Fitting a minibinder to a bacterial DUF4325 protein

The surface this binder covers, on a bacterial DUF4325 domain-containing protein, is made of an exposed strand edge, the loop that follows it and a neighbouring helix. Much of it is hydrophobic, with charged residues around the rim. The structures and binding effects described here all come from computation, and none has been measured.

The target sequence, which may be a single domain of the protein: MKFHVTIDVAADTGTRMDAEAGGPGPFIGHIVQRFRPAAFYVALDRRTMFLVIDFQGENEMGEFMAYISSRFDTYPVMTAVSDGAGFAAIAAHIRATVPGAP

The 93-residue starting binder: GVSIKEIQKLVKEAVEKAIKRLRDNNDDDDDDDDLLDPDNVSASIDGNTITITVNYDGGTIIVRLLASTDDVEDDPVKWAIDATPAIVEGFLS

The binder's third strand runs alongside the target's strand, forming backbone hydrogen bonds with Phe40, Val42 and Leu44. A binder loop then passes the target's Leu44 and Asp45, and the binder's second helix lies across the target's Pro24, Ile28 and Val32. Every edit is to the binder, and each mutant is built from and compared with the parent, the best design so far.

L65V shortens a residue in the binder's third strand, where Leu65 packs against the target's Val42 and Leu44. The modelled interaction gets weaker. Valine still reaches Leu44 but loses Val42, so it is probably too short to cover both.

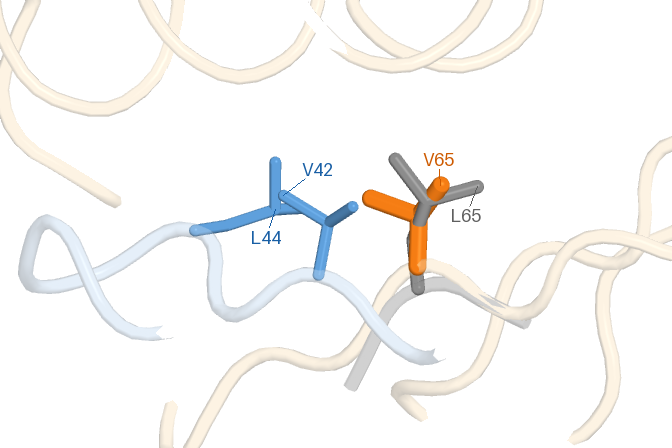
L65V beside the target's Val42 and Leu44, with the old side chain in gray, the new one in orange and target residues in blue. These views use one predicted model apiece and draw its polar contacts as dashes; the text follows the consensus of the predictions, so the two can differ.

A83E and I87V come together in the second helix. Ala83 only grazes the target's Ile28, while Ile87 rests on Ile28, Val32 and Phe40. This mutant is predicted to bind far more weakly, and it has no reliable placement on the target. A charge facing a hydrophobic patch could be costly, as could a smaller side chain at 87, but the two cannot be separated here.

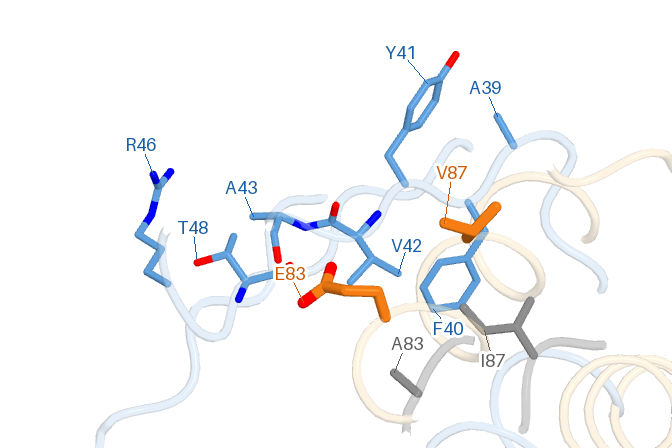
A83E and I87V laid onto the parent's pose, near target residues including Phe40, Tyr41 and Val42.

In the loop after the binder's strand, V72A trims a valine that touches the target's Leu44. The modelled interface deteriorates. Alanine keeps that contact, but the binder's Leu65 no longer packs on the target's Val42. Bulk at 72 may help hold the surrounding hydrophobic cluster together.

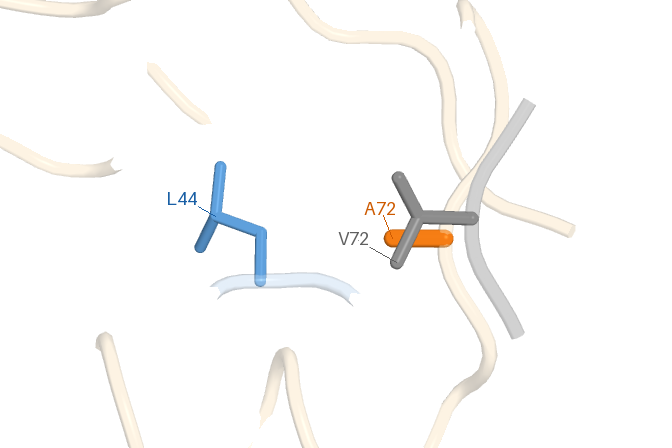
V72A next to the target's Leu44.

Another mutant pairs L65V with G90I. Leu65 lies on the target's Val42 and Leu44, and Gly90, late in the second helix, brushes the target's Gly29, Val32 and Gln33. The result is expected to be a much weaker binder, with no dependable pose. Since L65V alone costs less, G90I probably adds to the damage, perhaps by crowding the point where the helices meet.

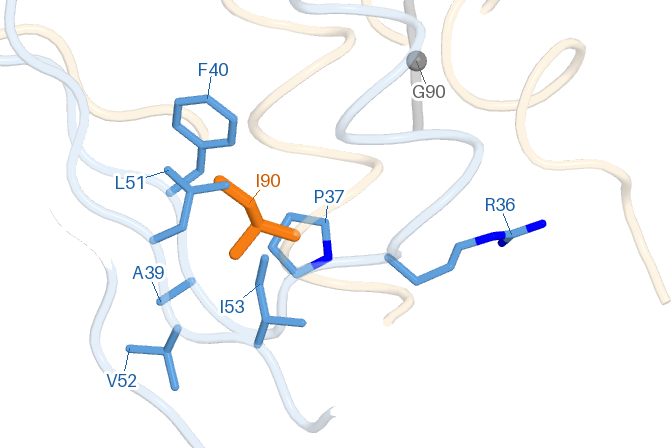
G90I laid onto the parent's pose, with target residues including Arg36, Pro37 and Phe40.

A67L enlarges the residue just past the binder's strand, where the methyl group of Ala67 sits against the target's Leu44. The modelled interaction gets much weaker, and the complex cannot be placed with confidence. Leucine suits the neighbourhood chemically, which suggests that the trouble is lack of room.

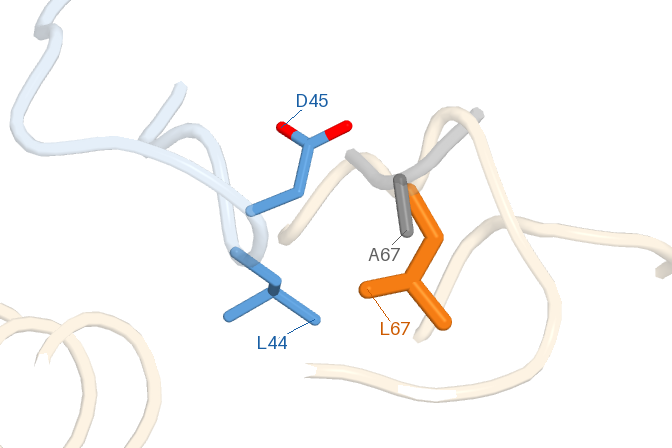
A67L beside the target's Leu44 and Asp45.

A67Q puts a flexible, polar side chain in place of that same alanine against the target's Leu44. The modelled interface deteriorates sharply, again leaving no trustworthy pose. With a polar and a hydrophobic replacement faring alike, size is the likeliest shared cause.

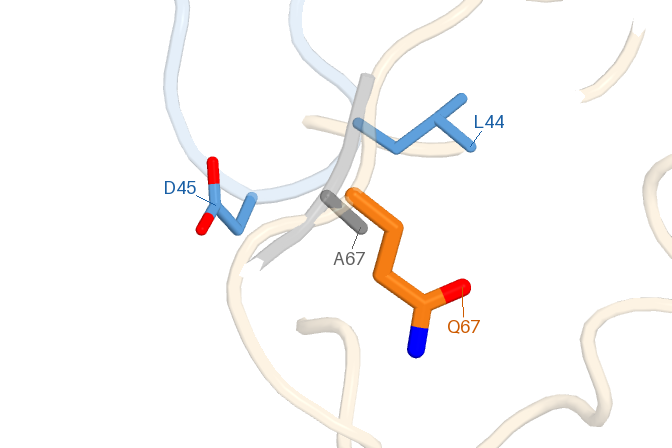
A67Q with the target's Leu44 and Asp45.

S68Q and D82S alter two polar sites. The binder's loop residue Ser68 hydrogen-bonds to the target's Asp45 through both backbone and side chain. Asp82, in the second helix, packs on the target's Pro24 and sits near the like-charged Asp18. Binding is predicted to be far weaker, and no convincing arrangement emerges. Glutamine may be too long to reproduce serine's close hydrogen bonding, though D82S could share the blame.

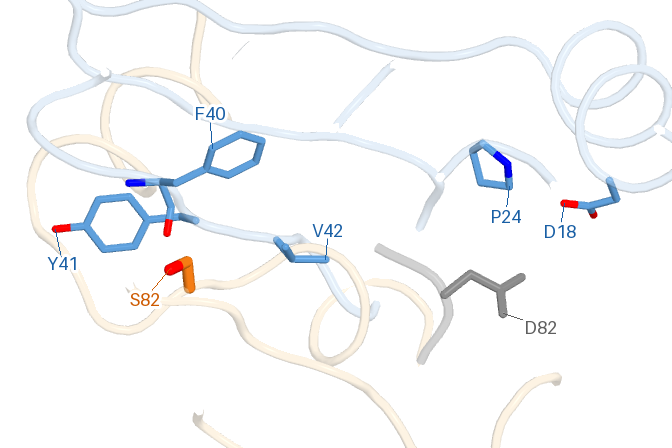
D82S laid onto the parent's pose, with target residues including Asp18 and Pro24.

R64Y and L66I both fall in the binder's pairing strand. Arg64 makes backbone hydrogen bonds with the target's Phe40 and Val42 and lies against Tyr41. Leu66 bonds likewise with the target's Val42 and Leu44 and packs on Tyr41 and Phe50. The modelled interaction gets stronger, and this mutant becomes the parent. The new residues keep all these contacts, and the binder's Val72 now also touches the target's Asp45. Tyrosine and isoleucine both favor strand conformations and suit an aromatic neighbour, so either or both may steady the pairing.

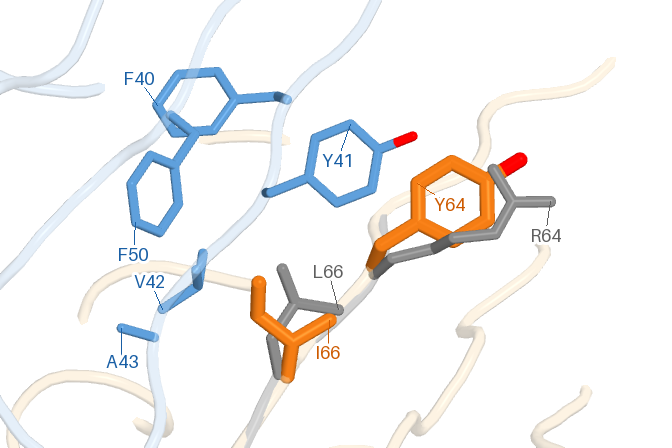
R64Y and L66I along the target's Phe40, Tyr41, Val42, Ala43 and Phe50.

I4A, in the first helix, comes with V77I, in the second. Both Ile4 and Val77 make only glancing contact with the target's Leu44. The mutant is expected to be a weaker binder. Ala4 has no lasting contact with the target, and Ile77 remains marginal. Such small changes explain little, and the cost may lie in the binder's own packing.

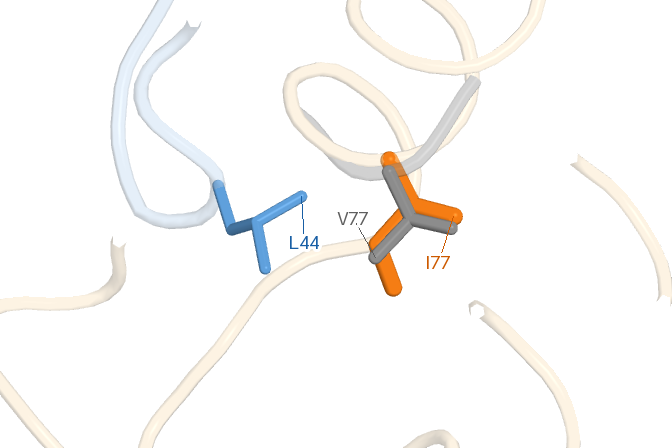
V77I near the target's Leu44.

I66L restores the original leucine where Ile66 packs on the target's Tyr41 and Phe50, while D82N removes the charge from Asp82, which touches the target's Pro24 near Asp18. The modelled interface deteriorates. Leu66 keeps isoleucine's contacts, but Asn82 only skims Asp18 and Pro24, and the binder's Val72 loses the target's Asp45. Any relief from charge repulsion seems to be outweighed by looser packing.

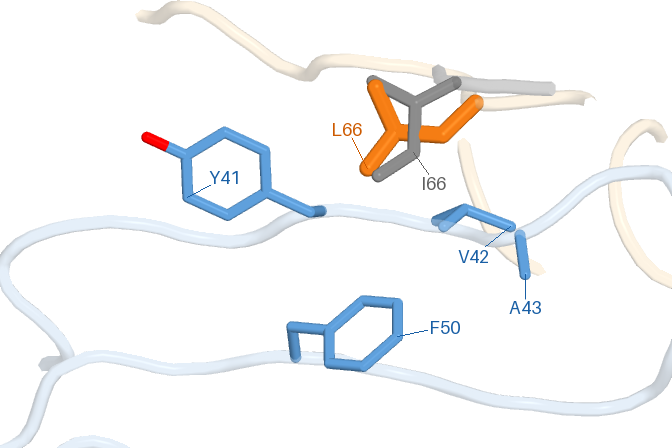
I66L among the target's Tyr41, Val42, Ala43 and Phe50.

I62E places a charge earlier in the binder's third strand, where Ile62 has no consistent contact with the target. Predicted binding is essentially unchanged, and the parent stays. Glu62 just brushes the target's Phe40, so the position is probably too peripheral to matter much.

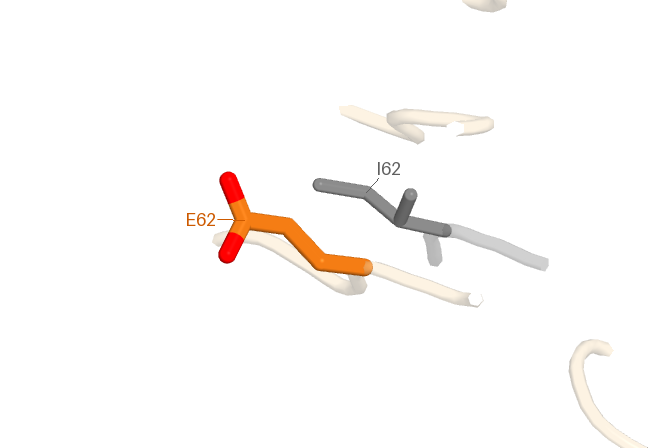
I62E, with no target residue close enough to be drawn.

I7A shrinks a first-helix residue that packs on the target's Leu44, and S68P replaces the serine that hydrogen-bonds to the target's Asp45. This pair is predicted to bind more weakly. Ala7 hardly reaches Leu44, and Pro68 rests on Asp45 without hydrogen bonding, since proline has neither a backbone NH nor a hydroxyl. Either loss could account for the result.

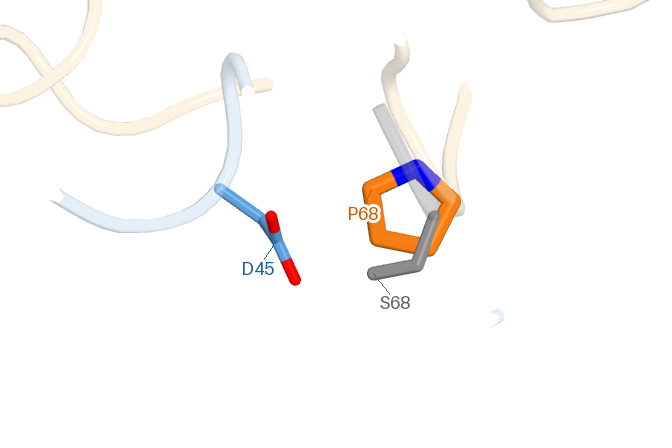
S68P beside the target's Asp45.

L65F swaps in an aromatic ring for the leucine on the target's Val42 and Leu44. With it comes D75S, at a second-helix aspartate that lightly touches the target's Arg47. The modelled interaction gets weaker. Both positions keep their contacts, but the binder's Ala86 loses the target's Ile28, and its Ile87 loses the target's Val32. The ring may nudge the helix away, although removing a negative charge near Arg47 could also hurt.

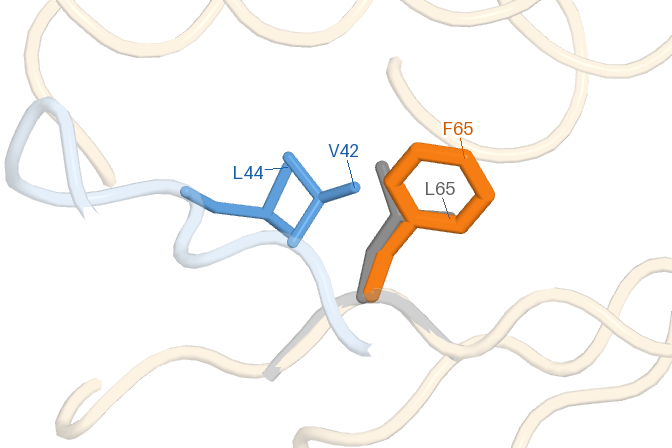
L65F against the target's Val42 and Leu44.

Y64Q replaces the strand tyrosine that lies on the target's Tyr41 and forms backbone hydrogen bonds with Phe40 and Val42. Here the prediction is weaker binding. Gln64 retains Tyr41 and Val42, but the bond to Phe40 disappears, as does the contact between the binder's Val72 and the target's Asp45. This suggests that the aromatic side chain helps keep that end of the strand paired.

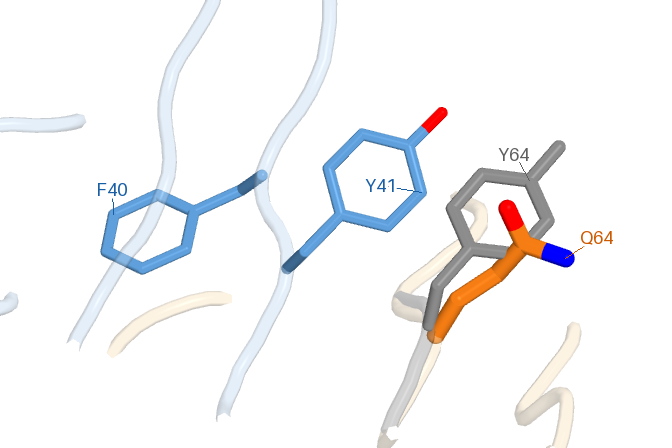
Y64Q next to the target's Phe40 and Tyr41.

I66F brings a ring to the position where Ile66 meets the target's Tyr41 and Phe50. The mutant is expected to be a weaker binder. Phe66 keeps those partners and the backbone bonds, and adds packing on the target's Val42, while the binder's Ser93 loses the target's Gln33. The local contacts do not explain the decline, though isoleucine's branched shape may suit the strand better.

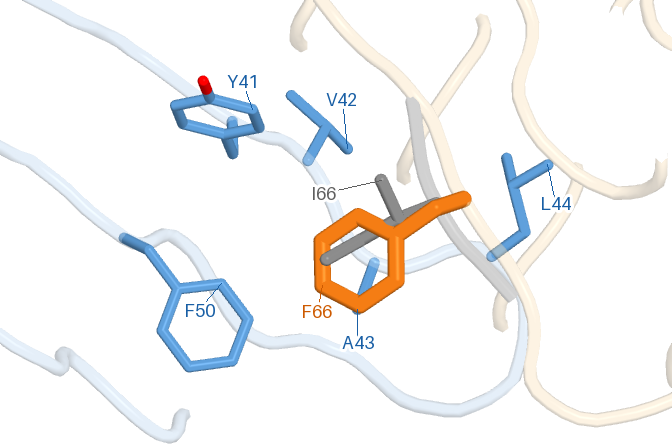
I66F among the target's Tyr41, Val42, Ala43, Leu44 and Phe50.

I66L is now combined with D82E, changing the isoleucine on the target's Tyr41 and Phe50 and lengthening the aspartate by the target's Pro24 and Asp18. The modelled interface deteriorates. Both positions keep their partners, Glu82 still faces a like charge, and the binder's Val72 again loses the target's Asp45. Both mutants that restore Leu66 show this loss, which hints that isoleucine is preferable, though each also changes position 82.

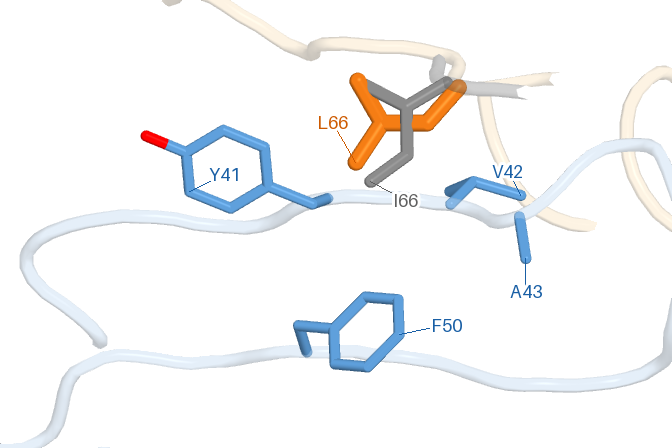
I66L, from the mutant that also carries D82E, with the target's Tyr41, Val42, Ala43 and Phe50.

V72L lengthens the binder's loop valine, which in this parent touches the target's Leu44 and Asp45. The mutant is predicted to bind more tightly and takes over as the parent. Leu72 has the same partners, while the binder's Ala86 slips off the target's Ile28. Leucine probably fills the space beside Leu44 more completely, in keeping with the weaker prediction for alanine here.

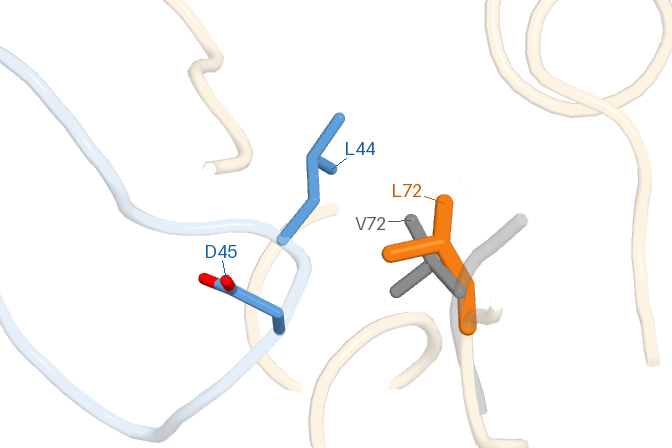
V72L against the target's Leu44 and Asp45.

P76L and F91V lie at opposite ends of the second helix. Pro76 packs on the target's Asp45 and Arg46, while Phe91 packs on the target's Val32 and Pro37 and makes a backbone hydrogen bond to Arg36. The modelled interface improves, and both edits are kept. Leu76 spreads across the target's Leu44, Asp45, Arg46 and Arg47, and Val91 trades Pro37 for Phe40 while keeping its other partners.

Elsewhere in this mutant, the binder's Val63 gains the target's Phe40, its Lys78 forms a salt bridge with the target's Asp18, and its Trp79 hydrogen-bonds to the backbone of the target's Ala43. The binder's Ile66 and Ile87 give up the target's Phe50 and Ile28, respectively. The helix appears to settle into a new fit, which cannot be credited to either edit alone.

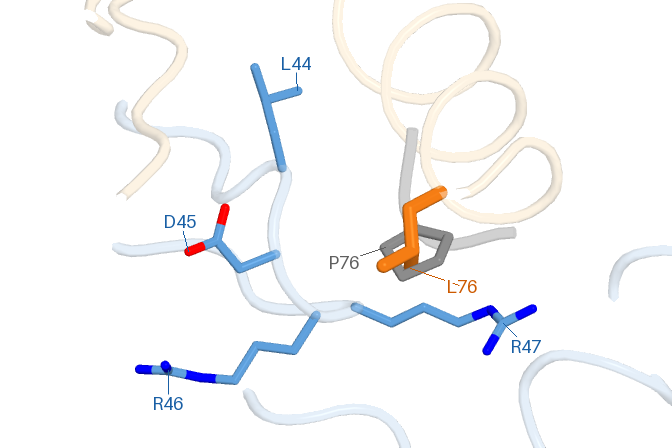
P76L with the target's Leu44, Asp45, Arg46 and Arg47.

The best design overall carries R64Y, L66I, V72L, P76L and F91V. It is expected to be a much stronger binder than the starting design, and its interface is modelled with confidence.

Its sequence: GVSIKEIQKLVKEAVEKAIKRLRDNNDDDDDDDDLLDPDNVSASIDGNTITITVNYDGGTIIVYLIASTDDLEDDLVKWAIDATPAIVEGVLS

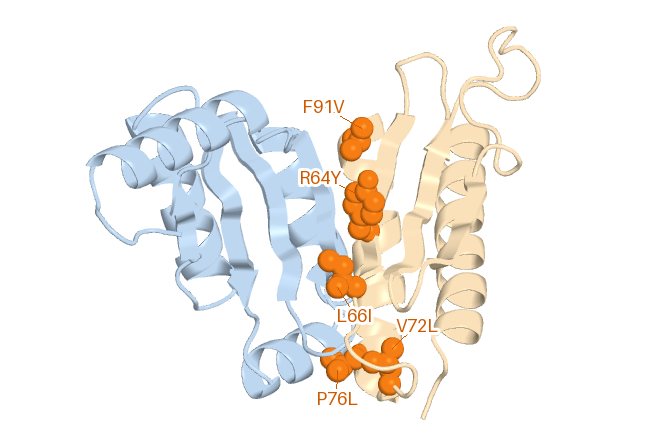
The final complex, with the target in pale blue, the binder in pale orange and the side chains that differ from the start as orange spheres.

For this target, the predictions favor a binder strand that pairs with the backbone of Phe40, Val42 and Leu44, with tyrosine at binder position 64 and isoleucine at 66 lying on the target's Tyr41. They favor surrounding the target's Leu44 with aliphatic side chains of fitting size: the binder's Ile7, leucines at 65, 72 and 76, and a small alanine at 67. Serine at 68 supplies the hydrogen bonds to the target's Asp45.

Along the binder's helix, the favored design sets Trp79, a residue never varied, against the target's Pro24, Ile28 and Val42, and puts Ile87 and Val91 on the target's Val32 and Phe40. At the rim, the binder's Asp75 and Lys78 form salt bridges with the target's Arg47 and Asp18.

The predictions most clearly disfavor enlarging position 67, and they also count against shortening 65 or 72, glutamine at 64 and phenylalanine at 66. With less certainty, because the edits came in pairs, they argue against a charge at 83, bulk at 90 and replacing Ser68.